How does a small protein grip a surface that mixes exposed backbone, small nonpolar side chains, serines and charged arginines? Polar groups need partners to replace the water they lose, while nonpolar ones need a close fit. That is the problem posed by this site on an SH3b domain-containing protein from Streptomyces.

Target sequence: MSSEELTVAAGTDEAEAAGGAEMTVEAAAARTYAVVADVNVRSGPGTSYGKVGRLRAGSRVSIACQRPGETVTGPTGTSKIWDRIGSGRYVSDTYVKTGSNGYVAPRC

Starting minibinder, 92 residues long: DYVEIHFEKKKDGVLVEIILISKKGIIIVAAILYKKNKKGKLILKEYRAAEILEKILKKYGINLKEEKTPSSIIKKSKLIKKAAEEVLKLLQ

A model of the two together, with the target as the first chain:
Amino acid sequence: MSSEELTVAAGTDEAEAAGGAEMTVEAAAARTYAVVADVNVRSGPGTSYGKVGRLRAGSRVSIACQRPGETVTGPTGTSKIWDRIGSGRYVSDTYVKTGSNGYVAPRC
Amino acid sequence: DYVEIHFEKKKDGVLVEIILISKKGIIIVAAILYKKNKKGKLILKEYRAAEILEKILKKYGINLKEEKTPSSIIKKSKLIKKAAEEVLKLLQ
């Protein structure tokens, strides 16, 4: 049974990053962001949640919504913000280059 | 690499997401929110989809914005996955 709750994030409608990695991806969907260092993907917003995957530096993710969770110190700093990138898939925002130290997507 | 169509029940609705999962990333290429209106009927409230996905789906006779219920998404899921897999190939 999925432990994640997804809220539709209509707030990714600012389609910037047209100069990002792939023009097709930017024209295609939501804004994507680079993962800045290898990171585990968790089933919830904390490192105590099970590991469900791993992303390499340079991978692209979209952010469906963001919520507070475990505070993490990572490559971009220290933050309690976790990014939901898919069904039951969370990464600490400190591993994602959003260009902001705050929220860039709707709250979960 | 694969495509996932995720359905999440909410207290007053259903969220549908079409997700591309690959070594190069995890990308949501469509999100559809259905919410109950005052009469308890699910109504499409929010919709976002990649333009390329929409174009490919049209070739299969599918317009996601006109799929009025989560059930209609489920009924067409094989074709939707096939279209999303074509998008995934184009991004590789």
């Amino acid at each position: 049974m999925s432990s994640e709750e997804l809220t539709v994030a209509a707030g990714t409608d600012e389609a910037e990053a047209a100069g990002g990695a792939e023009m097709t991806v930017e024209a295609a969907a939501a804004r994507t962001y680079a993962v800045v260092a290898d990171v585990n993907v968790r089933s919830g917003p904390g490192t105590s949640y099970g590991k469900v995957g791993r992303l390499r530096a340079g991978s692209r993710v979209s952010i469906a919504c963001q919520r507070p969770g475990e505070t993490v110190t990572g490559p971009t700093g220290t933050s309690k913000i976790w990014d939901r990138i898919g069904s039951g898939r969370y990464v600490s925002d400190t591993y994602v280059k959003t260009g902001s130290n705050g929220y860039v997507a709707p709250r979960c | 690499d694969y495509v996932e169509i995720h359905f999440e029940k909410k207290k007053d609705g259903v969220l549908v997401e079409i997700i591309l999962i690959s070594k190069k990333g995890i990308i949501i290429v469509a999100a559809i929110l259905y919410k109950k209106n005052k009469k308890g009927k699910l109504i499409l409230k929010e919709y976002r989809a990649a333009e390329i996905l929409e174009k490919i789906l049209k070739k299969y006779g599918i317009n996601l914005k006109e799929e009025k219920t989560p059930s209609s998404i489920i009924k067409k899921s094989k074709l939707i996955k096939k279209a999303a897999e074509e998008v995934l190939k184009l991004l590789q």

All structures here are modelled, and every effect on binding is a prediction drawn from them, not a measurement. Each round makes one swap in the parent, the best binder so far.

## Round 1: Ala50 to Pro

Binder Ala50 sits in a loop against target Ala28 and Ala29. What does a swap to Pro do to complex formation?

Complex formation is predicted to be strongly disfavoured, and Ala stays. The variant has no reliable placement on the target. Proline restricts the backbone, which may keep this loop from fitting against the target's alanines.

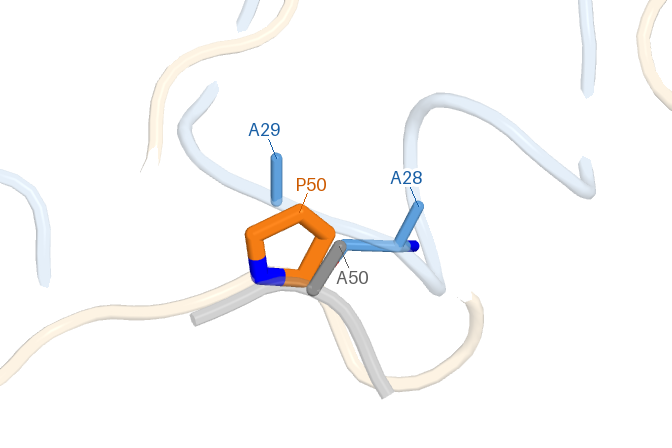
Ala50 to Pro, laid onto the parent's pose, with the old side chain gray, the new one orange, and target Ala28 and Ala29 blue. In every panel, a dashed line is a polar contact in that particular model; the text counts only contacts that most of the models share.

## Round 2: His6 to Asn

His6, in the binder's first strand, touches and hydrogen-bonds to target Ser87. Is Asn favourable or unfavourable here?

It is predicted to be favourable, and Asn6 joins the parent. Asn makes the same contacts with Ser87 while the binder shifts position. A smaller polar side chain may let the surfaces settle together, though the contacts alone do not explain the gain.

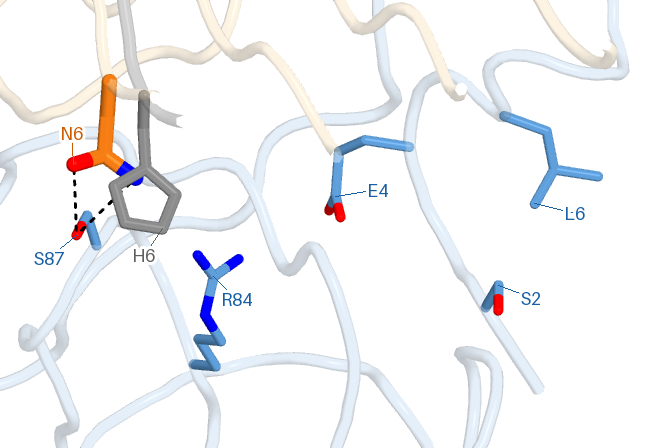
His6 to Asn, near target Leu6, Arg84 and Ser87.

## Round 3: Ala49 to Glu

Ala49, in the binder's fourth strand, only grazes target Ala28 and Ala29. Does Glu make a tighter or a looser binder than the parent?

Neither, as predicted affinity is about the same, so Ala stays. Glu just brushes target Ala28, and its charge probably remains in water.

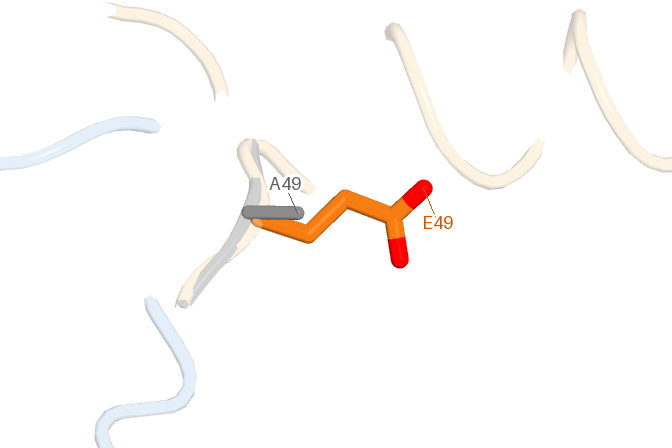
Ala49 to Glu, with the parent laid onto the new pose and no target residue near enough to draw.

## Round 4: Ile26 to Tyr

Ile26, in the binder's third strand, rests against target Leu55, Ile85 and Arg89, and its backbone pairs with those of target Arg60 and Ser62. Does Tyr reduce binding?

Yes, predicted binding falls, and Ile stays. Tyr keeps these contacts, but the binder moves and its Asn6 loses the hydrogen bond to target Ser87. The aromatic ring may be too bulky to sit comfortably on this nonpolar patch.

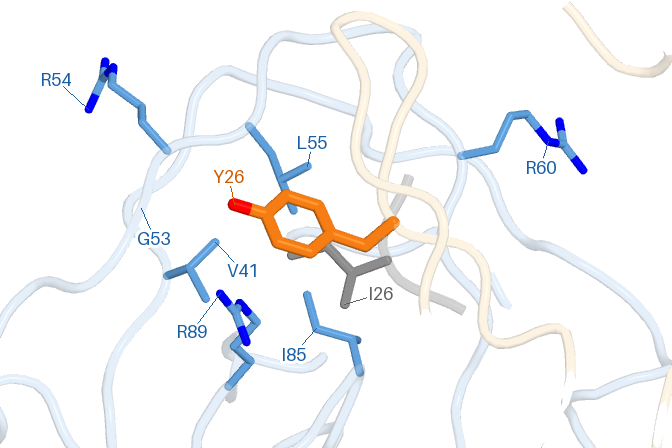
Ile26 to Tyr, among target residues including Leu55, Arg60, Ile85 and Arg89.

## Round 5: Lys24 to Arg

Lys24, in a binder loop, shares a backbone-to-backbone hydrogen bond with target Arg60. How does Arg affect complex formation?

It is predicted to have little effect, and Lys stays. The bond survives, as suits a contact that uses no side chain. In a shifted pose, binder Ile28 pairs with the backbone of target Ala29, and binder Arg48 touches target Glu26 and bonds to its backbone, all without net benefit.

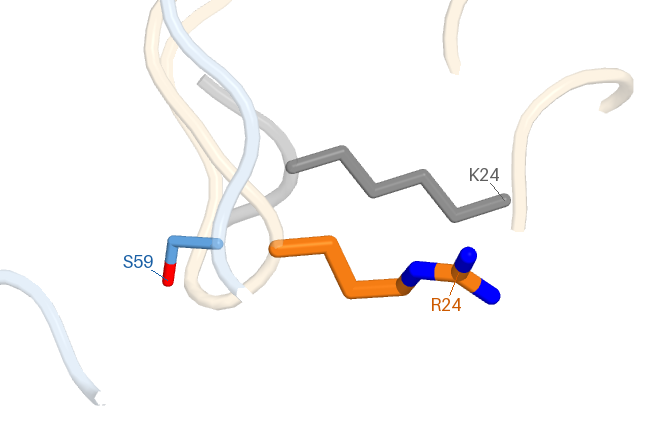
Lys24 to Arg, beside target Ser59.

## Round 6: Ile28 to Pro

Ile28, in the binder's third strand, hydrogen-bonds through its backbone to target Ser62 and lies against that serine and target Ala64. Is Pro favourable or unfavourable for binding?

It is predicted to be highly unfavourable, and the swap is dropped. No dependable arrangement of the complex emerges. Proline has no backbone NH to donate and fits poorly within a paired strand, so it probably disrupts this binding edge.

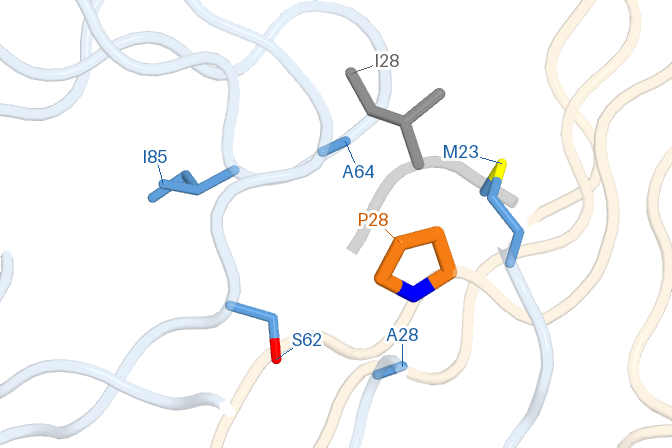
Ile28 to Pro, with target Ala28, Ser62, Ala64 and Ile85.

## Round 7: Ile27 to Val

Binder Ile27, in the same strand, contacts target Thr32, Arg60 and Val61. Is the Val variant tighter or looser than the parent?

Neither, since its computed affinity roughly matches, and Ile stays. Val touches target Ala28 and Thr32. As the pose shifts, binder Ile28 gains a backbone bond with target Ala29 and binder Ala50 and Ile52 reach target Ala27, while binder Asn6 loses its bond to target Ser87. Val likely serves because it too is branched, nonpolar and at home in a strand.

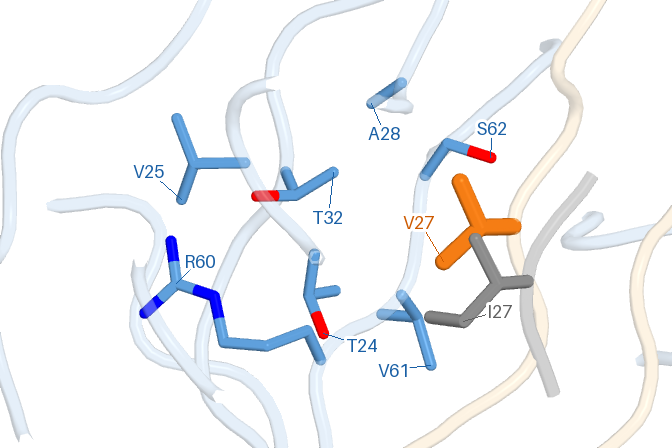
Ile27 to Val, near target Ala28, Thr32, Arg60 and Val61.

## Round 8: Glu51 to Pro

Glu51, at the start of the binder's first helix, leans on target Ala28. Does Pro reduce binding?

No, it increases predicted binding, and Pro51 is carried forward. Pro makes no lasting target contact, but the binder resettles. Its Ile27 meets target Ala28, its Ala50 meets target Ala27, and its Ile28 pairs with the backbone of target Ala29, although its Asn6 loses the bond to target Ser87. A helix's first turn needs no backbone NH for helical bonding, so proline may steady this junction at little cost.

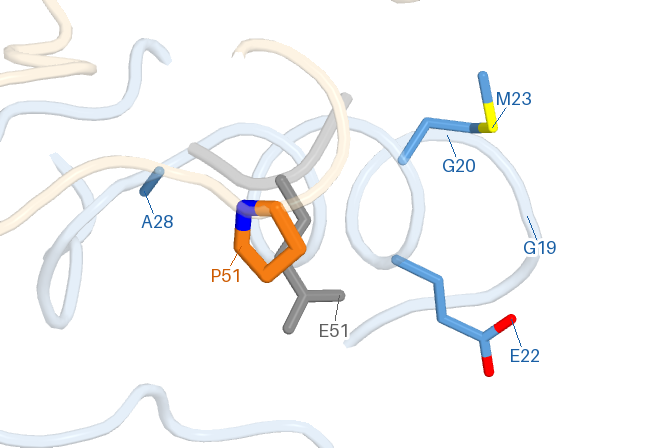
Glu51 to Pro, with target Glu22, Met23 and Ala28.

## Round 9: Ile28 to His

Binder Ile28 now uses its backbone to bond with target Ala29 and Ser62, and it touches target Ser62 and Ala64. What does His do to complex formation?

Complex formation is predicted to be favoured, and His28 enters the parent. His keeps both backbone bonds and the contact with Ala64, and adds a side-chain hydrogen bond to Ser62. Binder Asn6 also regains its bond to target Ser87. The imidazole ring plausibly suits this spot because it can both pack and offer a polar partner.

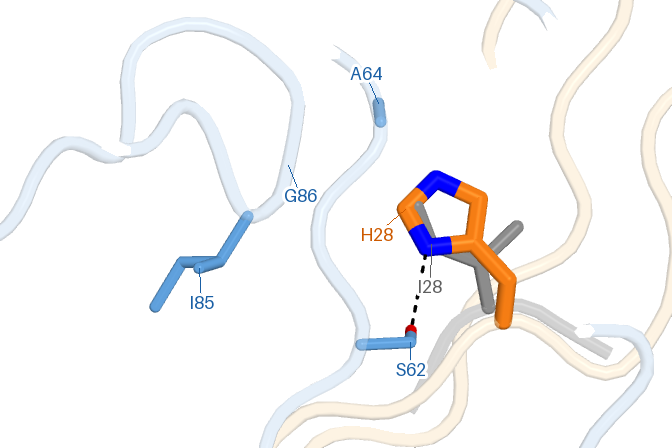
Ile28 to His, near target Ser62, Ala64, Ile85 and Gly86.

## Round 10: Ile32 to Tyr

Ile32, further along the binder's third strand, has no consistent contact with the target. Is Tyr favourable or unfavourable?

The prediction is unfavourable, so Ile stays. Tyr finds no steady partner either, although the backbone of binder Lys23 bonds to target Ser59 and binder His28 touches target Ile85. These gains do not explain the loss; the larger ring may disturb the binder's own packing.

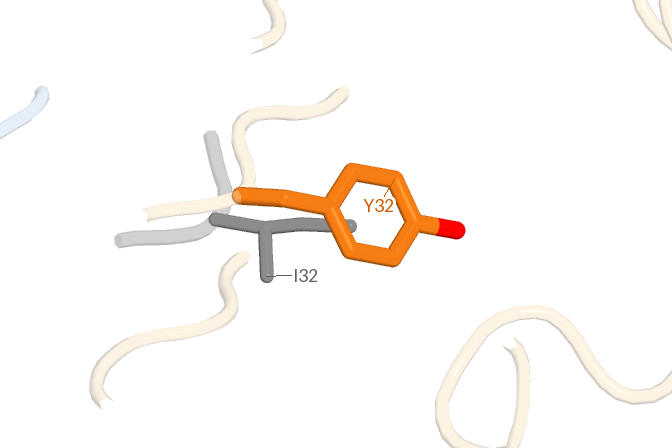
Ile32 to Tyr, with no target residue close enough to show.

## Round 11: Glu46 to Ile

Glu46, in the binder's fourth strand, makes only glancing contact with target Leu6. Does Ile give a tighter or a looser binder?

A looser one is predicted, and Glu stays. Ile settles on target Glu22 and Val25 in an altered pose, and binder Lys23, His28 and Ala31 gain contacts with target Ser59, Ala28 and Val25, respectively. However, His28 loses its backbone bond with target Ala29, and binder Ala50 and Ile52 leave target Ala27. The new nonpolar contact seems to compete with a better arrangement.

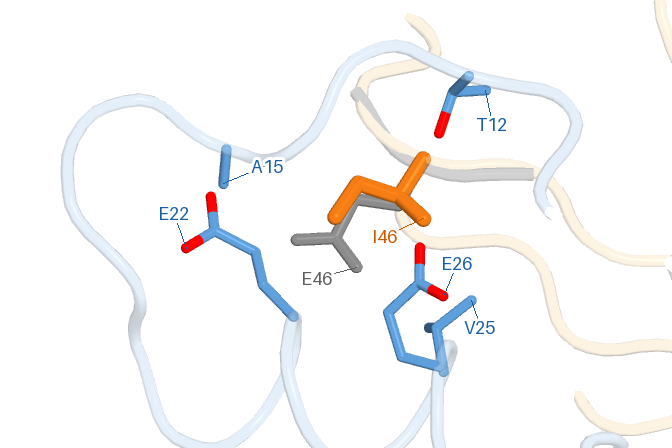
Glu46 to Ile, with the parent laid onto the new pose near target Glu22, Val25 and Glu26.

## Round 12: Glu85 to Lys

Glu85, in the binder's second helix, has no steady partner on the target. Does reversing its charge with Lys reduce binding?

Yes, modelled binding weakens, and Glu stays. Lys also makes no lasting contact, and a new bond from the backbone of binder Lys23 to target Ser59 does not account for the result. The added positive charge may be unwelcome in an already lysine-rich binder.

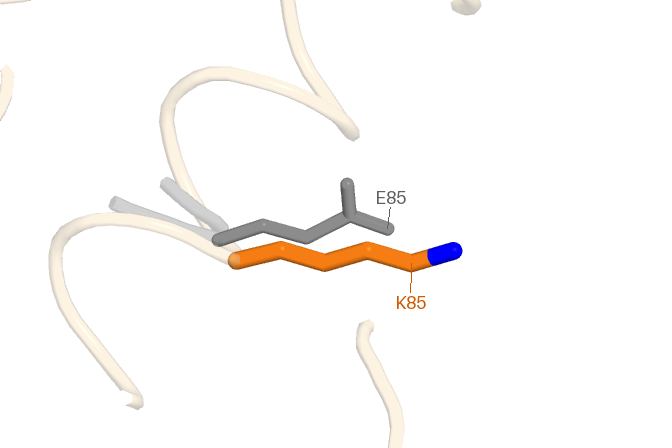
Glu85 to Lys, with no target residue within drawing range.

## Round 13: Ile27 to Glu

Binder Ile27 now nestles among target Thr24, Ala27, Thr32 and Val61. How does Glu affect complex formation?

Complex formation is predicted to be strongly disfavoured, and Ile stays. The pose changes, leaving Glu against target Thr32 and Arg60 with no salt bridge. Since Val is tolerated here, the likely problem is the cost of stripping water from a carboxylate in a largely nonpolar spot.

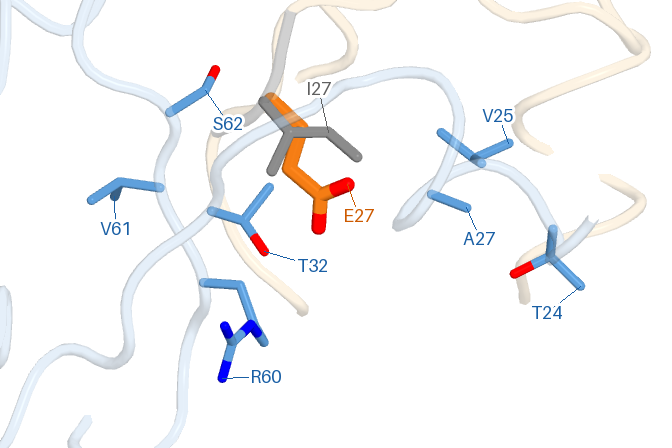
Ile27 to Glu, among target Thr24, Ala27, Thr32, Arg60 and Val61.

## Round 14: Ile26 to Val

Binder Ile26 covers target Leu55 and Ile85 and pairs with the backbone at target Arg60 and Ser62. Is Val favourable or unfavourable?

Neither, as it looks neutral in the prediction, and Ile stays. Val no longer reaches Leu55 but keeps Ile85 and both backbone bonds. A compact, branched side chain appears to be enough here.

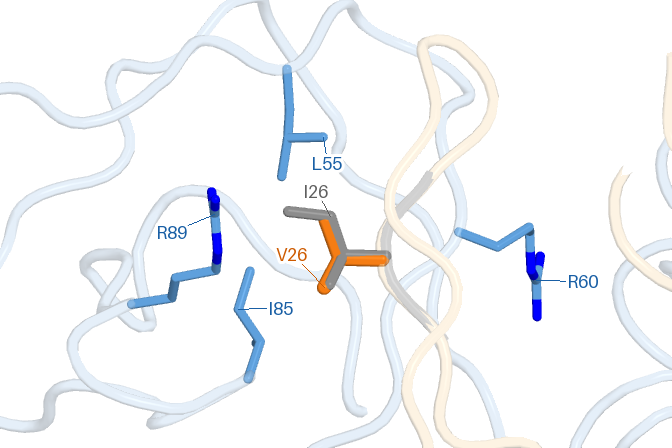
Ile26 to Val, near target Leu55, Arg60, Ile85 and Arg89.

## Round 15: His28 to Pro

Binder His28 bonds through its backbone to target Ala29 and Ser62, bonds through its side chain to Ser62, and touches target Ala64. Is the Pro variant tighter or looser than the parent?

It is predicted to be far looser, and His stays. As in round 6, the binder cannot be placed with confidence. Proline removes both the backbone NH and the polar ring, probably undoing the hydrogen bonding here.

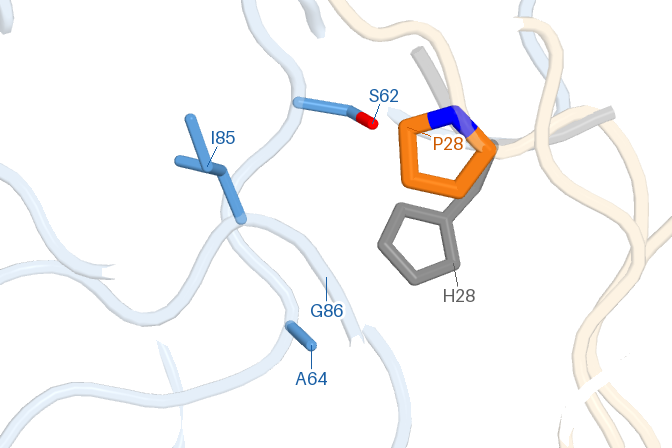
His28 to Pro, laid onto the parent's pose beside target Ser62, Ala64, Ile85 and Gly86.

## Round 16: Ala50 to Met

Binder Ala50 now fits against target Ala27 and Ala28. Does Met in this loop reduce binding?

Yes, it reduces predicted binding, and Ala stays. Met holds no steady contact, and the binder shifts. Its His28 loses the backbone bond with target Ala29, its Ile52 leaves target Ala27 and its Leu91 leaves target Met23, though its Lys23 gains a bond to target Ser59. The longer side chain probably prevents the close approach that Ala allows.

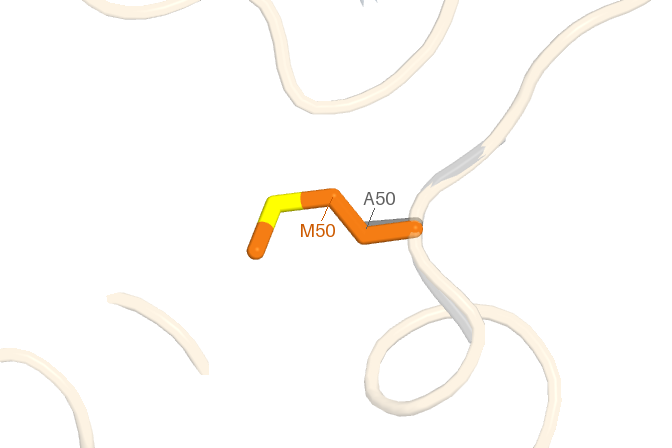
Ala50 to Met, with the parent laid onto the new pose and no target residue near enough to draw.

## Which design comes out best?

The best design carries His6 to Asn, Glu51 to Pro and Ile28 to His. It is predicted to bind far better than the starting design, and its interface is modelled with confidence.

Final sequence: DYVEINFEKKKDGVLVEIILISKKGIIHVAAILYKKNKKGKLILKEYRAAPILEKILKKYGINLKEEKTPSSIIKKSKLIKKAAEEVLKLLQ

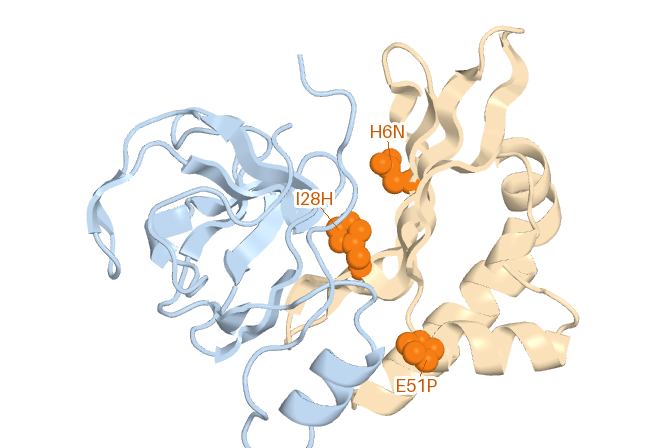
The whole final complex, with the target pale blue, the binder pale orange and the side chains that differ from the start as orange spheres.

## What does this target want from a binder?

The predictions favour an interface built on the binder's third strand and the loop before it, where the backbone at positions 24, 26 and 28 hydrogen-bonds with target Arg60, Ser62 and Ala29. Binder positions 26 and 27 suit branched nonpolar side chains, Ile or Val, while position 28 does best with His, which packs and also bonds to target Ser62.

Around this core, the favoured design sets its Asn6 against target Ser87, its Tyr2 and Glu4 against target Arg89, and its Glu8 and Glu17 against target Arg84, though of these only position 6 is tested by a swap. A small Ala at binder position 50 fits the target's alanine stretch, and Pro at 51 seems to help indirectly.

The largest predicted penalties come from Pro at binder positions 28 or 50 and Glu at 27. The predictions also argue against bulk at 26 or 50, Ile at 46, and Tyr at 32 or Lys at 85, even though those last two positions make no steady contact with the target.